# Substitutions in a nanobody against ribosomal protein uS15

The target is small ribosomal subunit protein uS15 from the Terrabacteria group.

Target sequence: MALSKELKAQLVQEFGKNAKDTGSTTVQIAILTKEIDQLNAHLAKNIHDFHSSRSLLIKVGQRRSLINYLKKNDVAAYEEVANKLGFRR

Starting nanobody, numbered sequentially: EVQLVESGGGLVQPGGSLRLSCTASGMTSDNYLMGWYRQAPGNQRELAATIFLTDSIYYADSVKGRFTISRDKNTVYLQMNSLKPEDTAVYYCHLAPLSLSRPNPDYWGQGTQVTVSS

All structures and interface effects described here are computed predictions rather than measurements.

## Mutant 1

The binder receives Ser56→Leu + Leu98→Gln + Asp106→Leu. Ser56 hydrogen-bonds to target Asp37 and Asn40, Leu98 rests against target Leu56 and Leu57, and Asp106 grazes target Ile47 and His48. The mutant ranks worse than the starting baseline. Its placement is uncertain, but lost hydrogen bonds and a weakened hydrophobic contact are plausible causes.

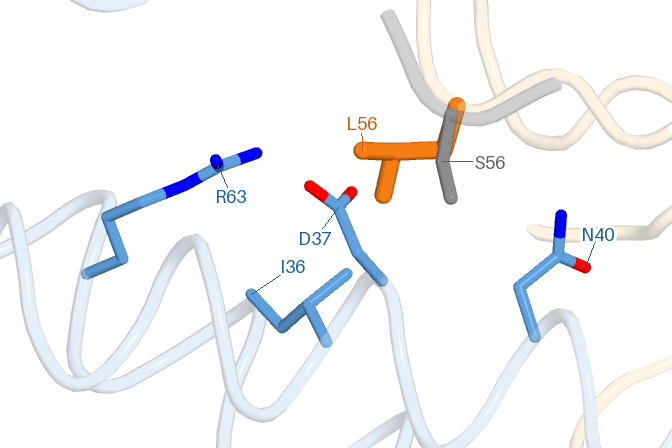
Binder Ser56→Leu is overlaid on the baseline pose, old side chain gray and new orange, with target Asp37 and Asn40 in blue. Here and below, any dashes link polar atoms that lie close in one sampled model; the text goes by what most predictions agree on, which may be fewer bonds.

## Mutant 2

Thr50→Asp + Ser99→Asn alters two marginal contacts: binder Thr50 brushes target Asn40 and Ala44, and binder Ser99 skims target Phe50, Arg54 and Leu57. The result is a large predicted loss. No reliable pose emerges, though partly burying a charge near target Ala44 could be costly.

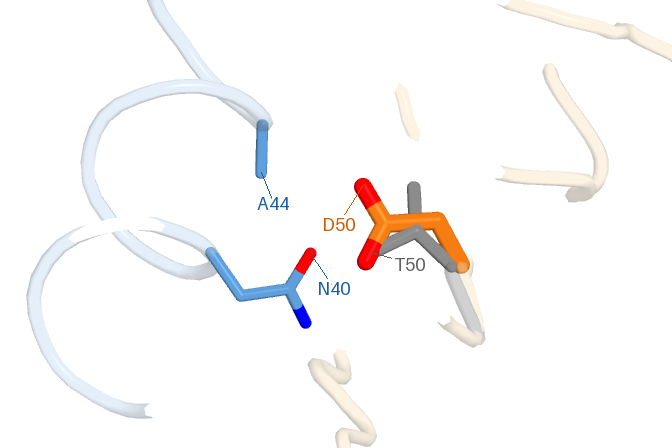
Binder Thr50→Asp is overlaid on the baseline pose beside target Asn40 and Ala44.

## Mutant 3

Leu33→His + Asp106→Glu replaces a binder leucine lying against target Leu43 and the aspartate near target Ile47 and His48. The pair is predicted to destabilize the complex. New contacts cannot be assigned. Since glutamate preserves the charge, the likelier cause is polar histidine facing a hydrophobic surface.

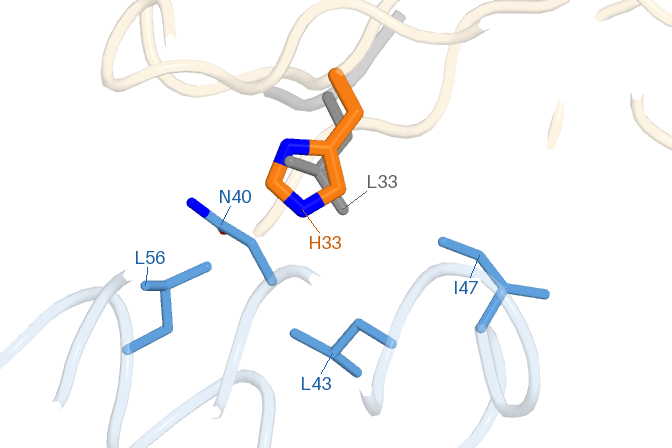
Binder Leu33→His appears with target Leu43, Ile47 and Leu56.

## Mutant 4

The substitutions are Leu33→Trp + Ala96→Val + Ser99→Met. Binder Leu33 and Ala96 meet target Leu43 and Ile47, respectively, while binder Ser99 makes only glancing contact. This combination ranks worse. The geometry is unresolved, but all three side chains grow, so crowding is possible.

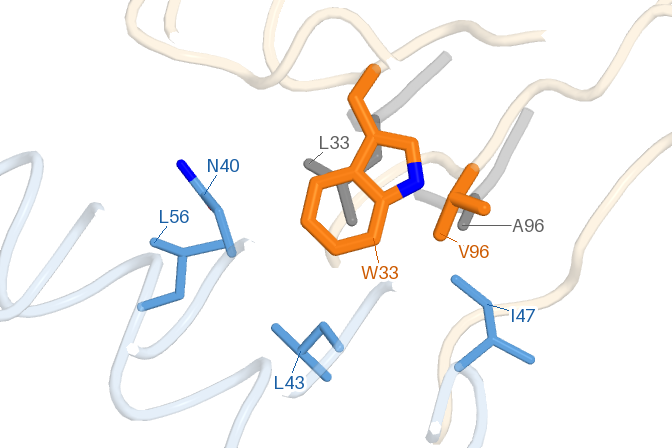
Binder Leu33→Trp + Ala96→Val is drawn with target Leu43, Ile47 and Leu56.

## Mutant 5

Tyr58→Ile + Pro103→Tyr + Asp106→Leu removes the binder's tyrosine from target Ala41 and Ala44, its proline from target Phe50, and its aspartate from beside target His48. A large predicted loss follows, without a dependable pose. Isoleucine may cover the alanines less well than a flat ring, and tyrosine may not fit the proline's space.

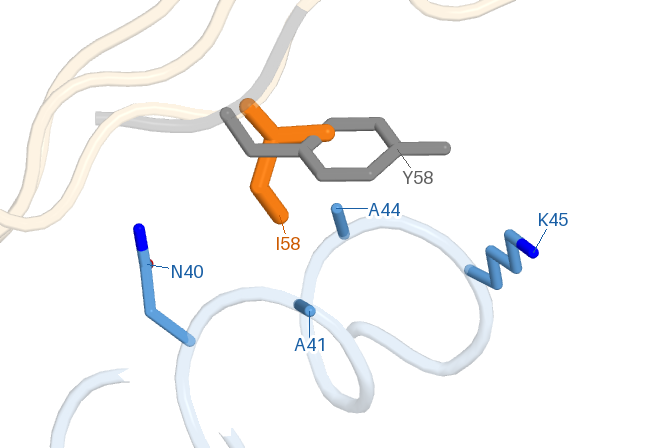
Binder Tyr58→Ile is overlaid on the baseline pose near target Ala41 and Ala44.

## Mutant 6

In Asn31→Ile + Asp55→Tyr, the original binder asparagine contacts target Leu57, and the aspartate forms a salt bridge with target Arg63. The ranking hardly moves, and the baseline stays.

Binder Ile31 contacts target Leu57 and Arg64, Tyr55 lies against and hydrogen-bonds to target Arg63, and binder Phe52 reaches target Ile36. These additions may just offset the lost salt bridge.

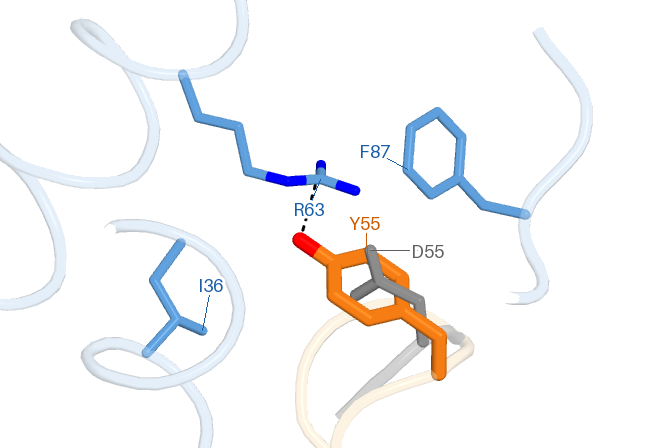
Binder Asp55→Tyr is shown with target Ile36, Arg63 and Phe87.

## Mutant 7

Ser56→His + Pro103→Ala changes the binder's hydrogen-bond partner for target Asp37 and Asn40, along with the proline against target Phe50. It is predicted to destabilize the complex. With no trustworthy pose, the causes are speculative: histidine may be too bulky, and alanine may loosen the CDR3 loop.

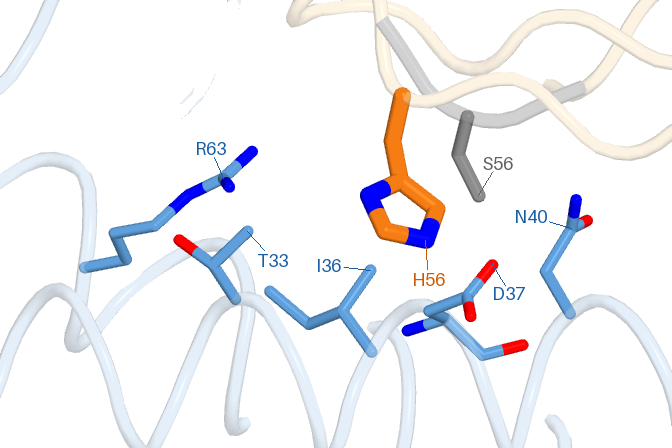
Binder Ser56→His appears among target Ile36, Asp37 and Asn40.

## Mutant 8

The binder takes Ile57→Thr + Leu100→Gly. Its Ile57 grazes target Asn40, while its Leu100 leans on target Leu57 and makes a backbone hydrogen bond to target Arg54. The outcome is a predicted loss. Contacts are uncertain, but glycine removes a hydrophobic side chain and adds flexibility, either of which could hurt.

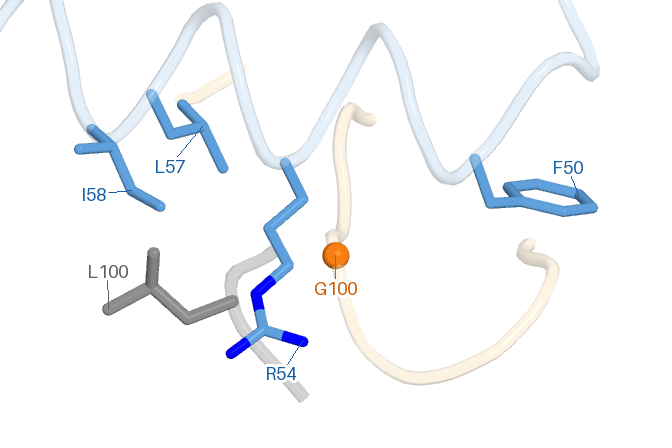
Binder Leu100→Gly is drawn with target Arg54, Leu57 and Ile58.

## Mutant 9

Ser99→Ile + Asp106→Leu makes two peripheral binder residues hydrophobic, one skimming target Phe50, Arg54 and Leu57, the other target Ile47 and His48. The mutant ranks worse and has no settled pose. All three Leu106 mutants lose ground, suggesting that an acid suits this position, although none isolates that substitution.

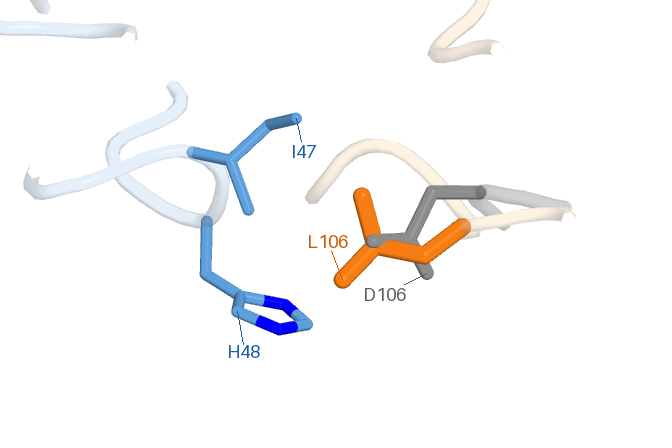
Binder Asp106→Leu is shown beside target Ile47 and His48.

## Mutant 10

Ile57→Phe + Ser99→Thr modifies the binder's light contacts with target Asn40 and with target Phe50, Arg54 and Leu57. The prediction is essentially unchanged, so neither is kept. Both new side chains remain marginal, which may explain the tie, even though binder Phe52 picks up target Ile36.

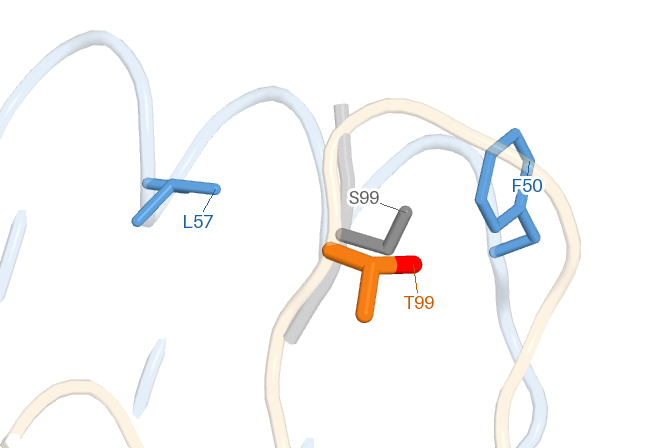
Binder Ser99→Thr appears with target Phe50 and Leu57.

## Mutant 11

Ser101→Tyr + Asn104→Pro falls in the binder's CDR3, where Ser101 brushes target Phe50 and Asn104 has no consistent partner. The pair is predicted to stabilize the complex and becomes the baseline.

Neither position adds a contact. Binder Phe52 shifts from target Val60 to Asn40, and binder Thr54 meets that valine. The salt bridge to target Arg63 and hydrogen bond to target Asp37 disappear. These contacts do not readily explain the gain; proline may steady the loop.

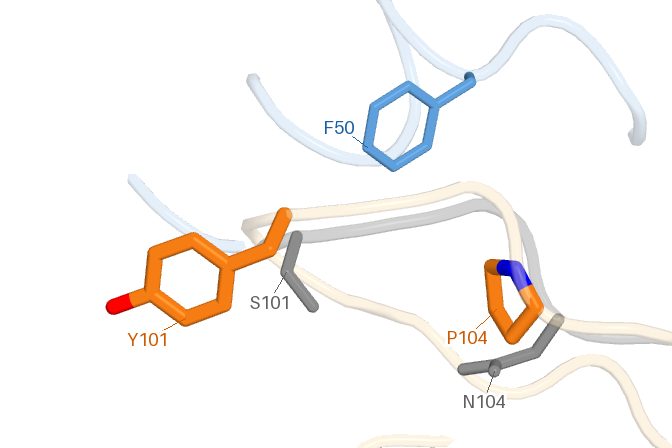
Binder Ser101→Tyr + Asn104→Pro is drawn with target Phe50.

## Mutant 12

Phe52→Thr + Pro103→Trp replaces the binder residues resting on target Asn40 and Phe50, respectively. This mutant ranks far worse and cannot be placed reliably. Tryptophan may crowd the site or distort CDR3, consistent with the other losses involving binder Pro103, but the threonine could also contribute.

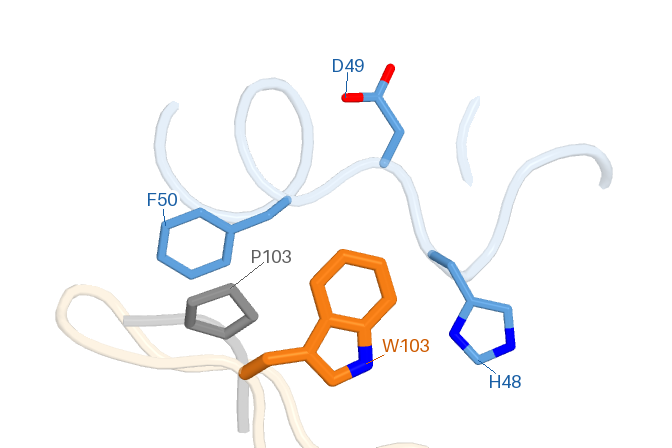
Binder Pro103→Trp is shown with target His48, Asp49 and Phe50.

## Mutant 13

The substitutions are Thr54→Gln + Asp106→Glu. In this baseline, binder Thr54 contacts target Val60, and binder Asp106 hydrogen-bonds to target His48. There is a predicted gain, and both carry forward.

Glu106 keeps the hydrogen bond, while Gln54 only grazes target Arg88 and Arg89. Binder Phe52 returns from target Asn40 to Val60, binder Asp55 regains its salt bridge to target Arg63, and binder Ser56 again bonds to target Asp37. The benefit may therefore be indirect.

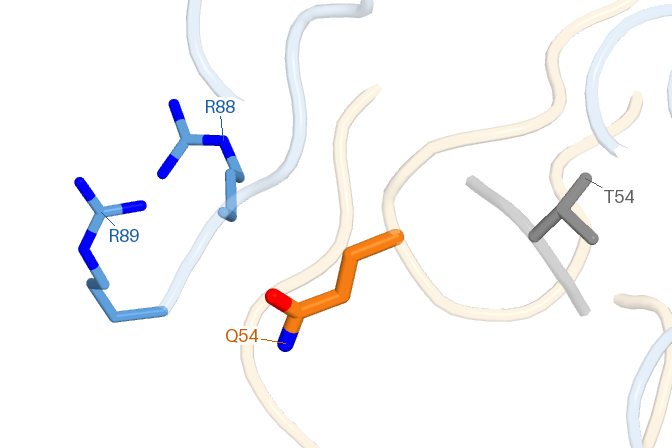
Binder Thr54→Gln appears near target Arg88 and Arg89, with the old binder overlaid on the new pose.

## Mutant 14

Leu100→Asp + Tyr101→Ala exchanges a binder leucine nestled against target Leu57 and Ile58 and a tyrosine skimming target Phe50. It is predicted to destabilize the complex severely. No clear pose results, but forcing a carboxylate against two hydrophobic residues is the likeliest penalty.

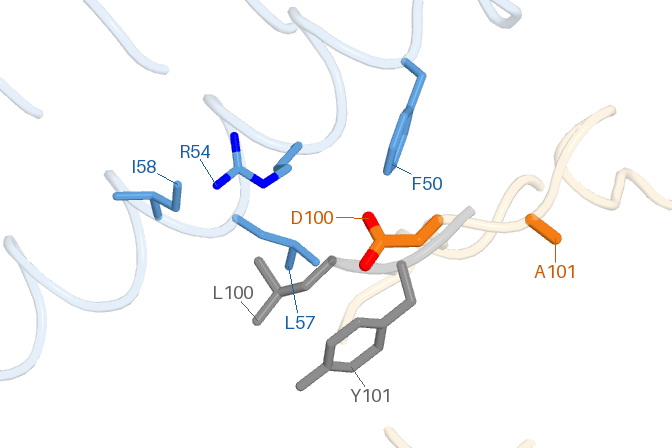
Binder Leu100→Asp + Tyr101→Ala is overlaid on the baseline pose with target Phe50, Leu57 and Ile58.

## Mutant 15

The binder receives Leu33→Phe + Phe52→Ala + Ile57→Thr. Its Leu33 now only brushes target Asn40 and Ile47, its Phe52 covers target Leu56 and Val60, and its Ile57 grazes target Asn40. The mutant ranks better and becomes the baseline.

Phe33 fits against target Leu43, Ala44, Ile47 and Leu56, Ala52 meets target Asn40, and Thr57 has no steady partner. Binder Leu53 trades target Val60 for Leu56 and makes a backbone hydrogen bond to target Asn40. Binder Gln54 hydrogen-bonds to target Arg63 as the salt bridge breaks, and binder Leu47 leaves target Ala44. Shrinking position 52 may make room for the ring at 33, though neither is tested alone.

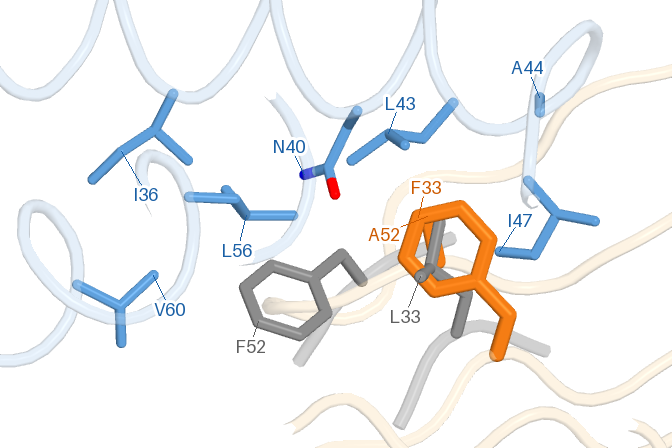
Binder Leu33→Phe + Phe52→Ala is drawn with target Asn40, Leu43, Ile47 and Leu56.

## Mutant 16

Leu98→Val + Tyr101→Thr trims binder side chains that contact target Ser53, Leu56 and Leu57 and, faintly, target Phe50. The predicted effect is neutral, leaving the baseline in place. Val98 retains target Ser53 and Leu57, and Thr101 still skims target Phe50, so the extra bulk appears dispensable.

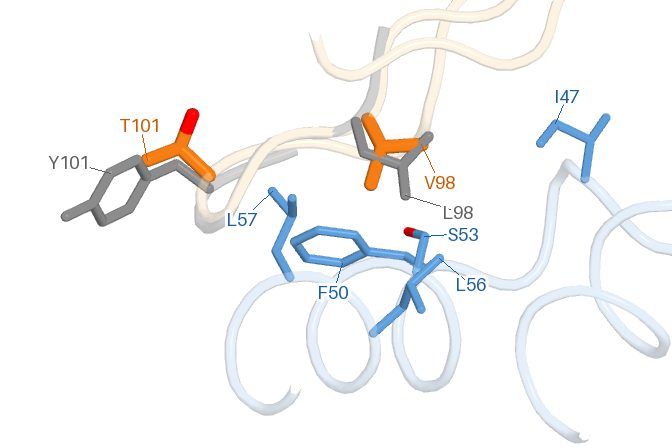
Binder Leu98→Val + Tyr101→Thr appears with target Phe50, Ser53, Leu56 and Leu57.

## Mutant 17

In Gln54→Val + Leu100→Met, the binder's original glutamine touches target Val60 and hydrogen-bonds to target Arg63, while its leucine covers target Leu57 and Ile58. The mutant ranks about level and is not adopted.

Both new residues preserve the packing, and Met100 adds target Arg54. This may balance losing the glutamine's hydrogen bond and another from binder Tyr58 to the backbone of target Ala41.

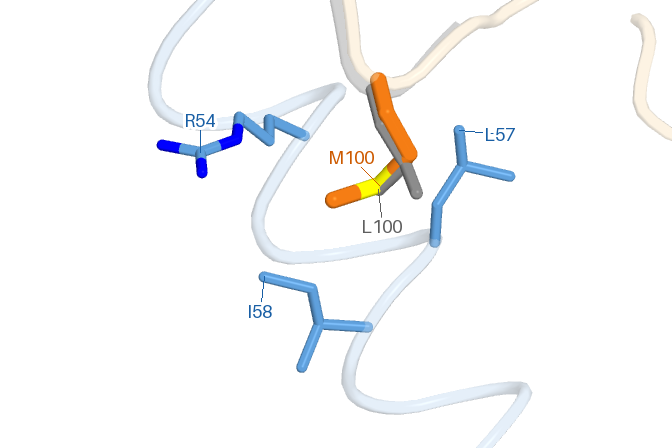
Binder Leu100→Met is shown with target Arg54, Leu57 and Ile58.

## What the predictions favor

Mutant 15 is the best design, carrying Leu33→Phe + Phe52→Ala + Thr54→Gln + Ile57→Thr + Ser101→Tyr + Asn104→Pro + Asp106→Glu. It ranks far better than the start, with moderate confidence in its predicted interface.

Final sequence: EVQLVESGGGLVQPGGSLRLSCTASGMTSDNYFMGWYRQAPGNQRELAATIALQDSTYYADSVKGRFTISRDKNTVYLQMNSLKPEDTAVYYCHLAPLSLYRPPPEYWGQGTQVTVSS

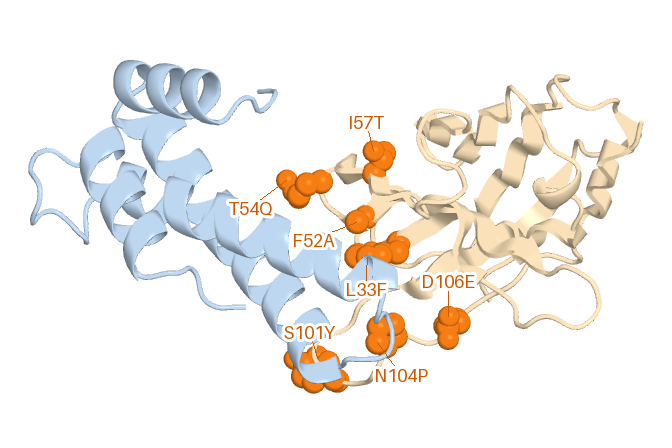
The final complex shows the target in pale blue and the binder in pale orange, with substituted side chains as orange spheres.

Because substitutions always come in groups, individual preferences remain inferences. The predictions favor hydrophobic coverage of the target's helices: binder Phe33, paired with a small residue at 52, against target Leu43, Ala44, Ile47 and Leu56, and binder Tyr58 over target Ala41 and Ala44. Around target Leu57, they accept leucine or valine at binder position 98 and leucine or methionine at 100. Binder Pro103 and Pro104 meet target Phe50 and Ser53.

The favored polar contacts pair an acid at binder position 106 with target His48, and the CDR2 backbone with target Asn40. Target Arg63 accepts several partners and does not appear to need a salt bridge.

On the binder, the predictions argue against replacing Pro103 or enlarging Ser56. They also disfavor combinations containing aspartate at 50 or 100, glycine at 100, histidine or tryptophan at 33, isoleucine at 58, glutamine at 98, or leucine at 106.